Researcher: The target is a plasmid stabilization system protein from Methanococcaceae, possibly just one domain of it.

Target sequence: MKKIRVILSPDAFDVYNYLKNNLNYKQNNSLFNAINDKVKILKSNVHYGDAISKRLIPKEYINNYGISNLFRVELPQFWRMLYTITNYGINIIVVILDILDHKKYNKKFGYKTK

Starting minibinder: MSKYKKPIIIGESDKIALIYDPKKGRVIVFQLPDEDEKLSEEEIEKAVEQIVKIAKEVGKEPPSKEEIRKLLRENKLFEVVFKEKN

Modelled complex:
């Protein structure tokens, strides 16, 4: 039976850790809980997110991580969580590549969709 | 003087994953087991050895082994930041 592991890229870890250390703000607490809920879902269904067409994958993900797939999960407050699925031995690895607010998400994708 | 340019997985088991981030000189530790699963003392020592090994390989100073053990016992997701050697 295959096992699903979820890991965070360093960039995603920094966002996650910032939220974890600033839970006294209600928006951060809501985001932190939503991220944890979505990670739990991903551990049992790696295709939960919306698949992003290969043509629309920002080049920086390909250049930095060598990915061939990218998925998007919506979070509260117009945030997005971006992840890729890969194999490592007999395991399936979900790598959360970025956790982005609305502005950062649009910057990363908006210029590519024109 | 690091030979690594991008993040790499330096260790993985059923319960733990270790990622070296050369940009910030750190190891990110993932203990995302389902529910209340704990690391054994053997698993803790193996992770400590892997963290110390990568620090030596890249020429940086890790925290003490006791500090790393405490983090592993008390946290499921954290970083171990290396310092430059004098």
């Amino acid at each position: 039976m295959k096992k699903i592991r979820v890991i965070l890229s360093p960039d995603a870890f920094d966002v996650y850790n910032y939220l974890k250390n600033n839970l006294n703000y209600k928006q951060n607490n809501s985001l932190f809980n939503a991220i944890n809920d979505k990670v739990k879902i991903l551990k049992s269904n790696v295709h939960y997110g919306d698949a992003i067409s290969k043509r629309l994958i920002p080049k920086e993900y390909i250049n930095n991580y060598g990915i061939s797939n990218l998925f998007r999960v919506e979070l509260p407050q117009f945030w997005r969580m971006l992840y890729t699925i890969t194999n490592y031995g007999i395991n399936i690895i979900v790598v959360i590549l970025d956790i982005l607010d609305h502005k950062k998400y649009n910057k990363k994708f908006g210029y590519k969709t024109k | 003087m690091s030979k690594y340019k991008k993040p790499i997985i330096i260790g993985e088991s059923d319960k733990i994953a270790l990622i070296y981030d050369p940009k910030k000189g750190r190891v990110i530790v993932f203990q995302l087991p389902d529910e209340d699963e704990k690391l054994s003392e053997e698993e803790i020592e193996k992770a400590v050895e892997q963290i110390v090994k990568i620090a030596k390989e890249v020429g940086k100073e890790p925290p003490s082994k006791e500090e790393i053990r405490k983090l592993l016992r008390e946290n499921k997701l954290f970083e171990v930041v290396f310092k430059e050697k004098n």

Modeller: All the structures and effects discussed here are computed predictions, not experimental measurements.

Researcher: The first candidate changes binder L77, which sits in strand 4 against the target's F13 and Y16. Is L77F predicted to be tolerated without loss of affinity?

Modeller: Yes, with predicted affinity about unchanged. The phenylalanine only grazes the target's V6, F13 and Y16, so the larger ring seems to add no useful packing. The starting design remains the current lead.

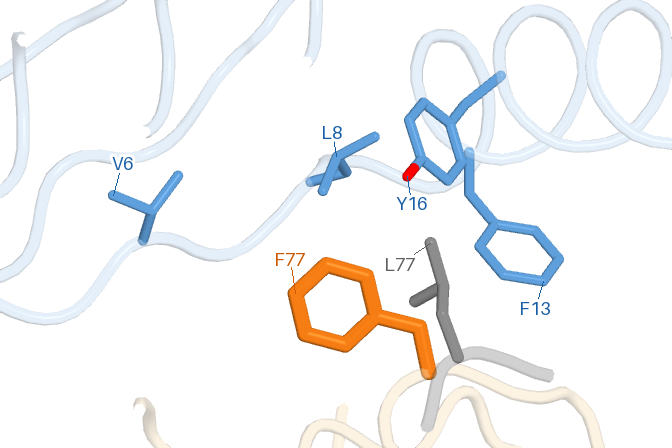
Binder L77F beside target V6, L8, F13 and Y16, with the old side chain gray, the new one orange and target residues blue. Here and below, any dashes link polar atoms that lie close in one sampled model; some don't hold up in repeat predictions, and the text doesn't count them.

Researcher: In strand 3, binder I28 rests on the target's P10 and F13. Is the target expected to be bound less tightly after I28Q?

Modeller: Yes, far less tightly in the prediction, and the binder has no reliable placement. Proline and phenylalanine offer a nonpolar surface, so a likely cause is that glutamine's amide would give up water there without finding a hydrogen-bond partner.

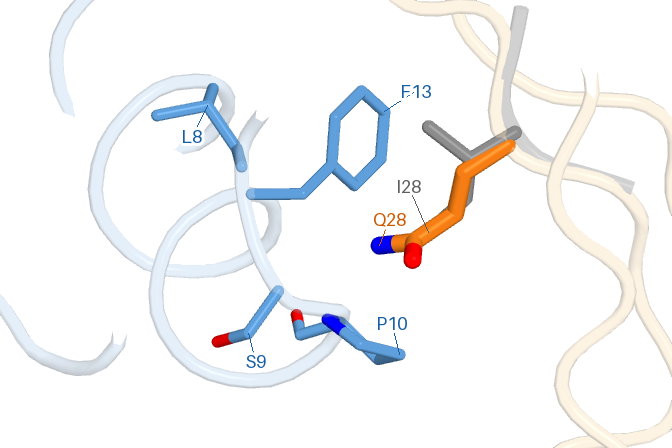
Binder I28Q, overlaid on the earlier pose, near target L8, S9, P10 and F13.

Researcher: The binder's loop residue K24 and strand 3 residue R26 both form salt bridges with target D14, and R26 also hydrogen-bonds to the backbone of target P10. What's the verdict on K24L with R26N?

Modeller: Unfavourable, with much weaker predicted binding and an uncertain pose. Neither replacement is positively charged, so the target's carboxylate probably loses both partners. The pair doesn't reveal how much each substitution costs.

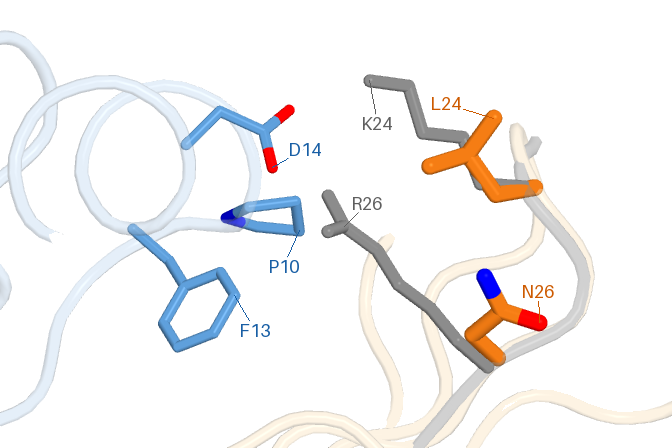
Binder K24L and R26N, superimposed on the earlier pose, with target P10, F13 and D14.

Researcher: Binder D21 in strand 2 touches target P10, while binder F30 in strand 3 covers target I7 and L8. Are D21V and F30I tolerated together without loss of modelled affinity?

Modeller: No, modelled affinity falls sharply, and no dependable pose emerges. Isoleucine is hydrophobic but may not reach across the surface that the flat ring covers. Losing the aspartate could also contribute.

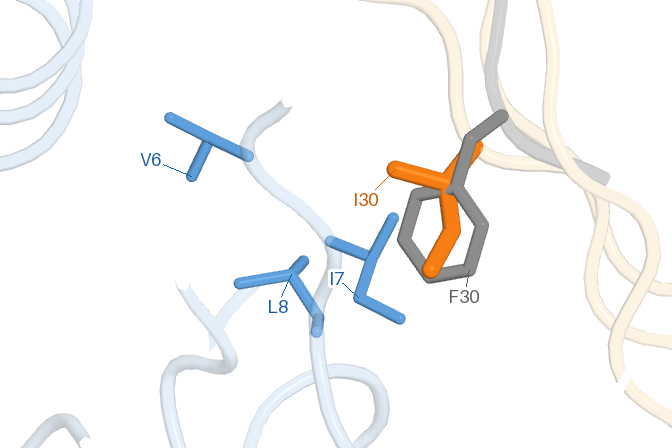
Binder F30I, placed on the earlier pose, beside target V6, I7 and L8.

Researcher: Two binder loop residues change here: K24, which pairs with target D14, and L32, whose backbone hydrogen-bonds to target K43. Will the target be bound less tightly in the model after K24Y with L32V?

Modeller: Yes, predicted binding is weaker, and the new contacts can't be assigned with confidence. Tyrosine cannot replace lysine's salt bridge, which is one plausible cause. Valine keeps the same backbone groups, though its branching might alter the loop's shape.

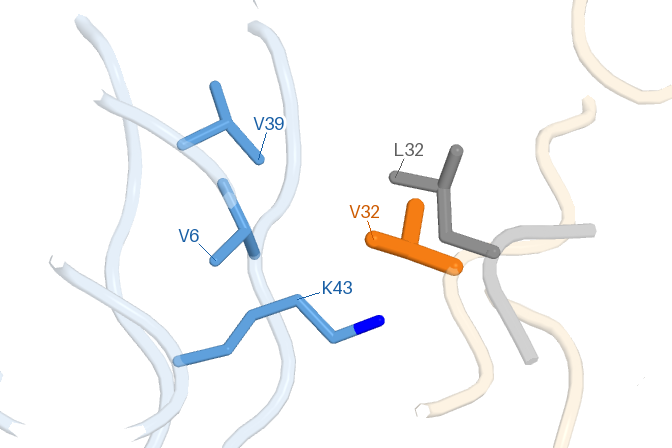
Binder L32V with target V6, V39 and K43.

Researcher: What's the verdict on R26K alone, at the binder arginine that links target D14 and the backbone of target P10?

Modeller: Strongly unfavourable: computed binding is much weaker, with no trustworthy pose. Lysine keeps the charge, so charge alone appears insufficient. Arginine's flat guanidinium group donates hydrogen bonds in several directions and probably spans those two partners better than a single amino group can.

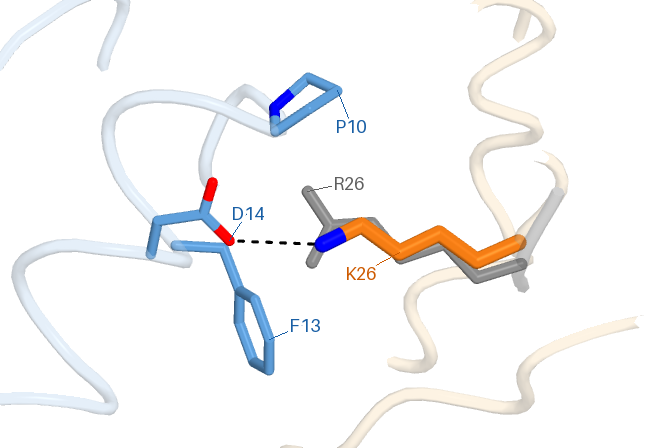
Binder R26K near target P10, F13 and D14.

Researcher: Is R26L, replacing that same doubly engaged arginine, tolerated without loss of predicted affinity?

Modeller: No, the predicted loss is large, and the binder's position is again unresolved. Leucine's side chain can make neither the salt bridge nor the hydrogen bond. Together with the lysine result, this suggests a need for both arginine's charge and its geometry.

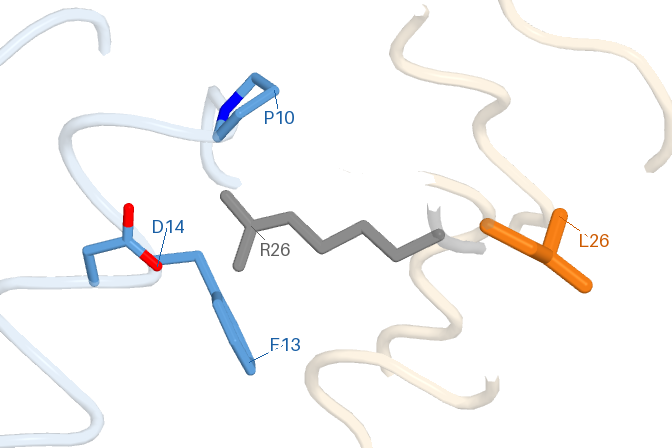
Binder R26L, overlaid on the earlier pose, with target P10, F13 and D14.

Researcher: Binder I9 in strand 1 lies against target I7, and binder I28 against target P10 and F13. Should we expect the target to be bound less tightly after I9V with I28S?

Modeller: Yes, far less tightly according to the model, which settles on no clear arrangement. Both substitutions remove nonpolar surface. A small polar serine at binder position 28 would fit the trouble seen with glutamine, but I9V may share the blame.

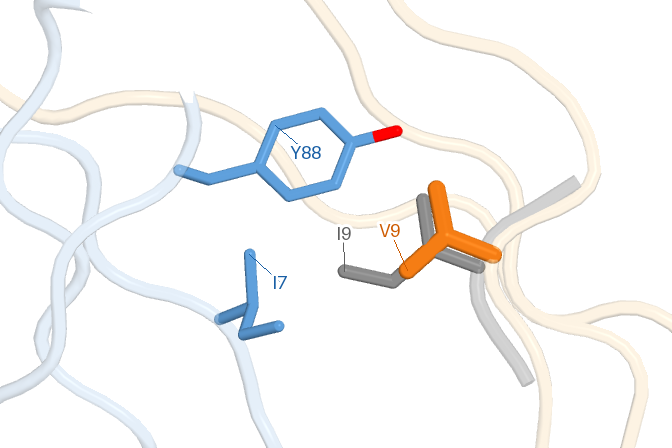
Binder I9V, superimposed on the earlier pose, beside target I7 and Y88.

Researcher: What's the verdict on I9L with K15R? Binder I9 contacts target I7, while binder K15, in a loop, only brushes target R5.

Modeller: Unfavourable, with weaker predicted binding and no pose firm enough to read contacts from. Leucine's different branching may fit poorly, or the bulkier arginine may sit badly near the target's own R5.

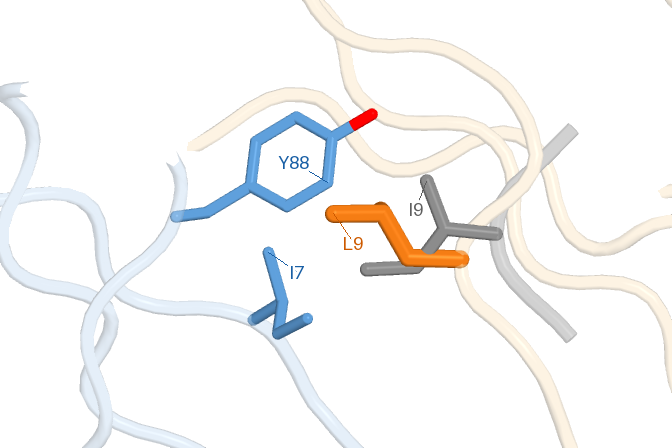
Binder I9L with target I7 and Y88.

Researcher: Is I9L by itself, at that contact with target I7, tolerated without loss of computed affinity?

Modeller: No, computed affinity drops even without K15R. The pose shifts: the leucine meets target Y88, and binder F30 picks up target S9, P10 and Y65. Meanwhile, binder P7 and D21 leave target P10, and binder I19 leaves target I7. Moving one methyl branch seems enough to change how the whole sheet sits.

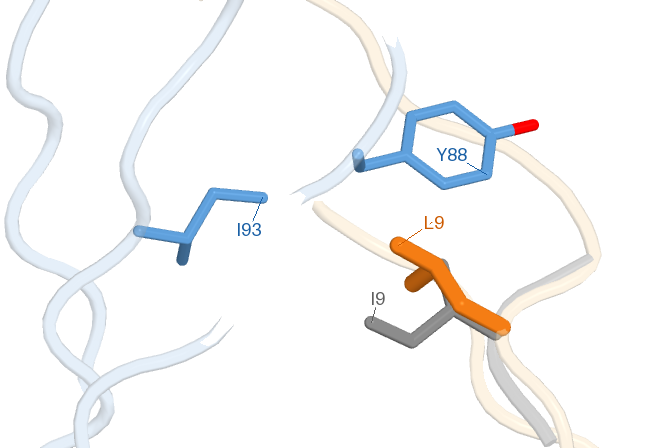
Binder I9L near target Y88 and I93, with the old binder overlaid on the new pose.

Researcher: Binder F30 covers target I7 and L8, whereas the binder's loop residue D34 has no consistent partner. Will modelled binding be less tight after F30L with D34T?

Modeller: Yes, it is predicted to be less tight. The threonine reaches target K40 and hydrogen-bonds to target K43, but the leucine retains only target I7. Losing the ring's contact with L8 may outweigh those gains, although the two effects aren't separated.

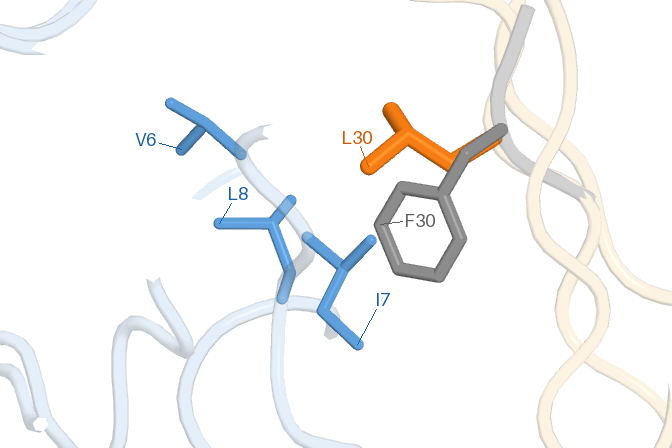
Binder F30L beside target V6, I7 and L8.

Researcher: Still on the starting design, what's the verdict on A17M with P33A? Binder A17 in strand 2 scarcely reaches target I7, and binder P33, in a loop, just skims target K43.

Modeller: Favourable: predicted binding improves, and this becomes the current lead. The methionine lies against target I7 and Y88, while the new alanine lightly touches target R5. Binder K6 gains a hydrogen bond to the backbone of target N63, and binder I9 reaches target Y88. The salt bridge from binder D14 to target R5 goes, as does the contact between binder I19 and target I7. Methionine plausibly fills space that alanine leaves empty, but removing proline may also let the loop settle.

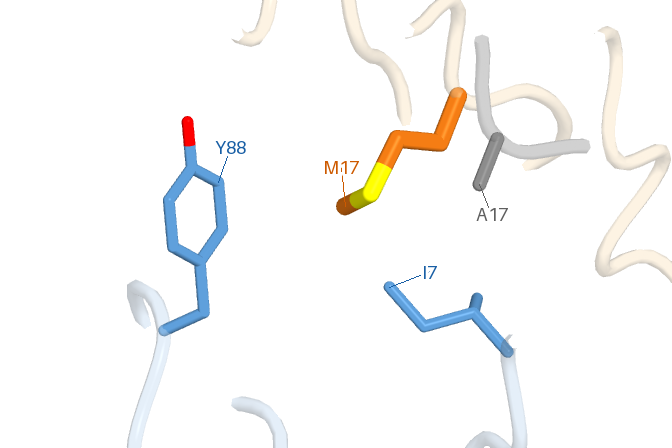
Binder A17M with target I7 and Y88.

Researcher: On that lead, are I28Y and L77M tolerated without loss of predicted affinity? Binder I28 touches target P10 and F13, and binder L77 touches target F13 and Y16.

Modeller: Yes, predicted affinity is about the same, so neither is carried forward. Both keep their partners, with tyrosine adding a hydrogen bond to target D14 and methionine reaching target L8. Among other changes, binder R26 loses its hydrogen bond to target P10, and binder D21 comes near the like-charged target D11. Gains and losses may cancel.

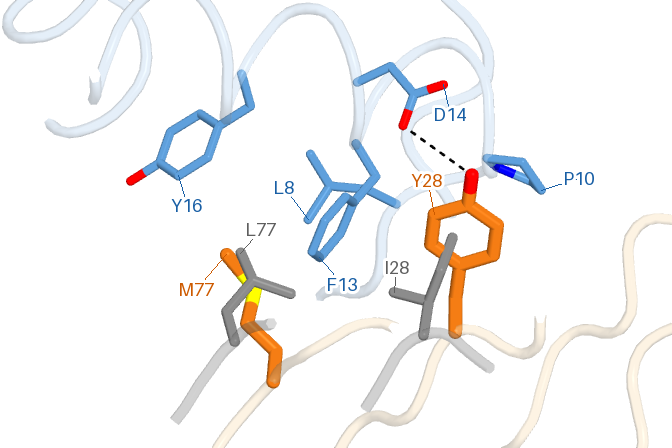
Binder I28Y and L77M among target L8, P10, F13, D14 and Y16.

Researcher: The binder's loop residue E12 leans on target Y88. Is the target expected to be bound less tightly after E12F?

Modeller: No, more tightly in the prediction, so E12F joins A17M and P33A in the current lead. The phenylalanine itself makes no lasting target contact. Instead, binder G11 gains a backbone hydrogen bond to target Y88, and binder P7 and I9 gain packing against target Y65 and I7, respectively. The benefit looks indirect, perhaps through a change in loop shape.

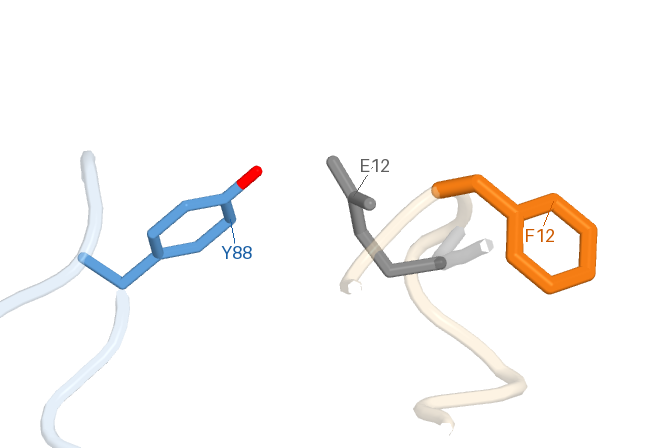
Binder E12F and target Y88.

Researcher: Binder M17 now rests on target I93. Binder K6, in a loop, touches target N64 and hydrogen-bonds to the backbone of target N63. What's the verdict on K6G with M17A?

Modeller: Unfavourable, with weaker computed binding. Glycine hardly reaches target N64, and alanine only grazes target I7. Binder F12 meets target Y88, but binder G11 loses its hydrogen bond there. Shortening two long side chains probably removes useful contact, though neither can be singled out.

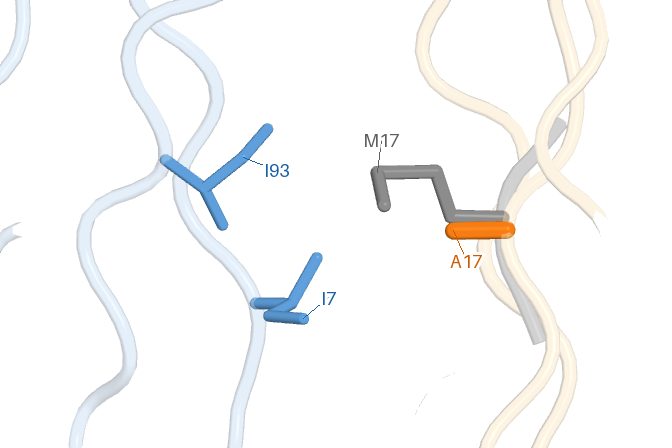
Binder M17A near target I7 and I93.

Researcher: Is I28V, at the binder's contact with target P10 and F13, tolerated without loss of modelled affinity?

Modeller: No, modelled affinity falls steeply. Valine still touches both residues, so the contacts don't explain the size of the loss. Being one carbon smaller, it may simply fill the space less snugly.

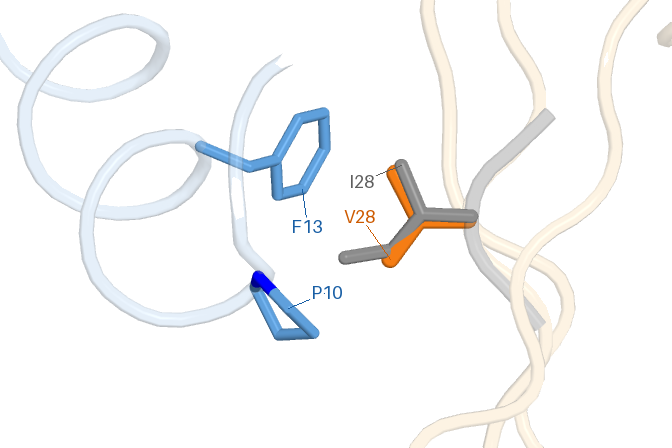
Binder I28V against target P10 and F13.

Researcher: Will the target be bound less tightly in the model after F30N, which replaces the binder's ring over target I7 and L8?

Modeller: Yes, weaker binding is predicted. Asparagine still touches target I7 and hydrogen-bonds to the backbone of target L8. Binder F12 gains contact with target Y88, but binder G11 loses its bond to that residue, and binder I9 leaves target I7. One polar bond apparently doesn't repay the loss of broad aromatic packing.

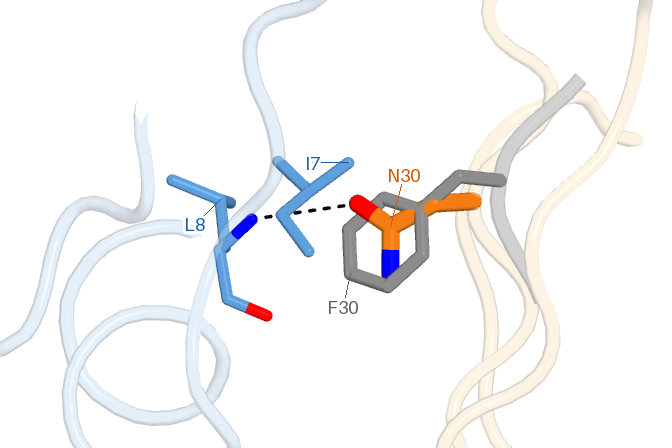
Binder F30N beside target I7 and L8.

Researcher: In the current lead, binder L32 lies against target R5 and makes a backbone hydrogen bond to it. What's the verdict on L32I?

Modeller: Neutral. Predicted binding is essentially unchanged, and leucine stays. Isoleucine preserves both interactions, probably because one uses the backbone and the other accepts either branching pattern.

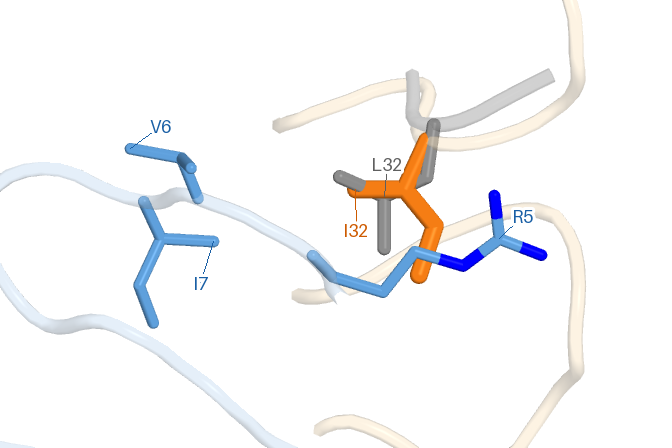
Binder L32I with target R5, V6 and I7.

Researcher: Which design comes out best overall?

Modeller: The one carrying E12F, A17M and P33A. It is predicted to bind far better than the starting design, and its interface is modelled with confidence.

Final sequence: MSKYKKPIIIGFSDKIMLIYDPKKGRVIVFQLADEDEKLSEEEIEKAVEQIVKIAKEVGKEPPSKEEIRKLLRENKLFEVVFKEKN

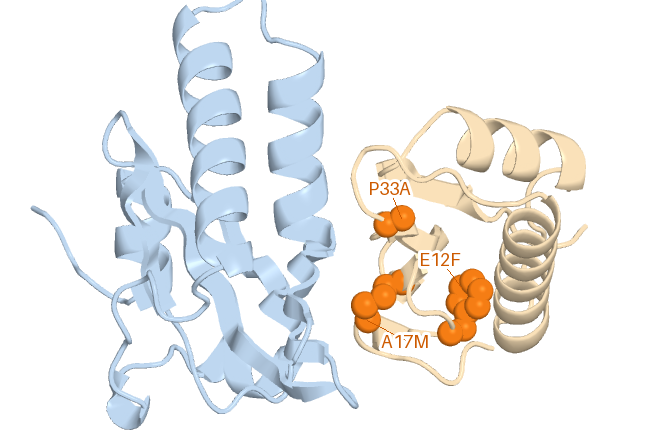
The final complex, with the target pale blue, the binder pale orange and the side chains changed by E12F, A17M and P33A as orange spheres.

Researcher: What does this target want from a binder?

Modeller: The predictions favour close nonpolar packing over the target's I7, L8, P10, F13 and Y16, with the binder's strand 3 at the centre. On the binder, that means phenylalanine at 30, isoleucine rather than leucine at 9, and a substantial hydrophobic side chain at 28, either isoleucine or, alongside L77M, tyrosine. Position 77 is more forgiving among large nonpolar residues.

Beside that patch, they favour binder R26 to engage both target D14 and the backbone of target P10, with binder K24 supplying a second salt bridge. Toward target Y88 and I93, they favour binder M17, whose gain comes together with P33A, and binder F12, which seems to help the neighbouring backbone make a hydrogen bond.

They argue against replacing binder R26, even with lysine, putting valine or a polar residue such as glutamine at 28, or giving up the ring at 30. Even conservative substitutions can cost predicted affinity here, and an added hydrogen bond does not reliably make up for lost packing.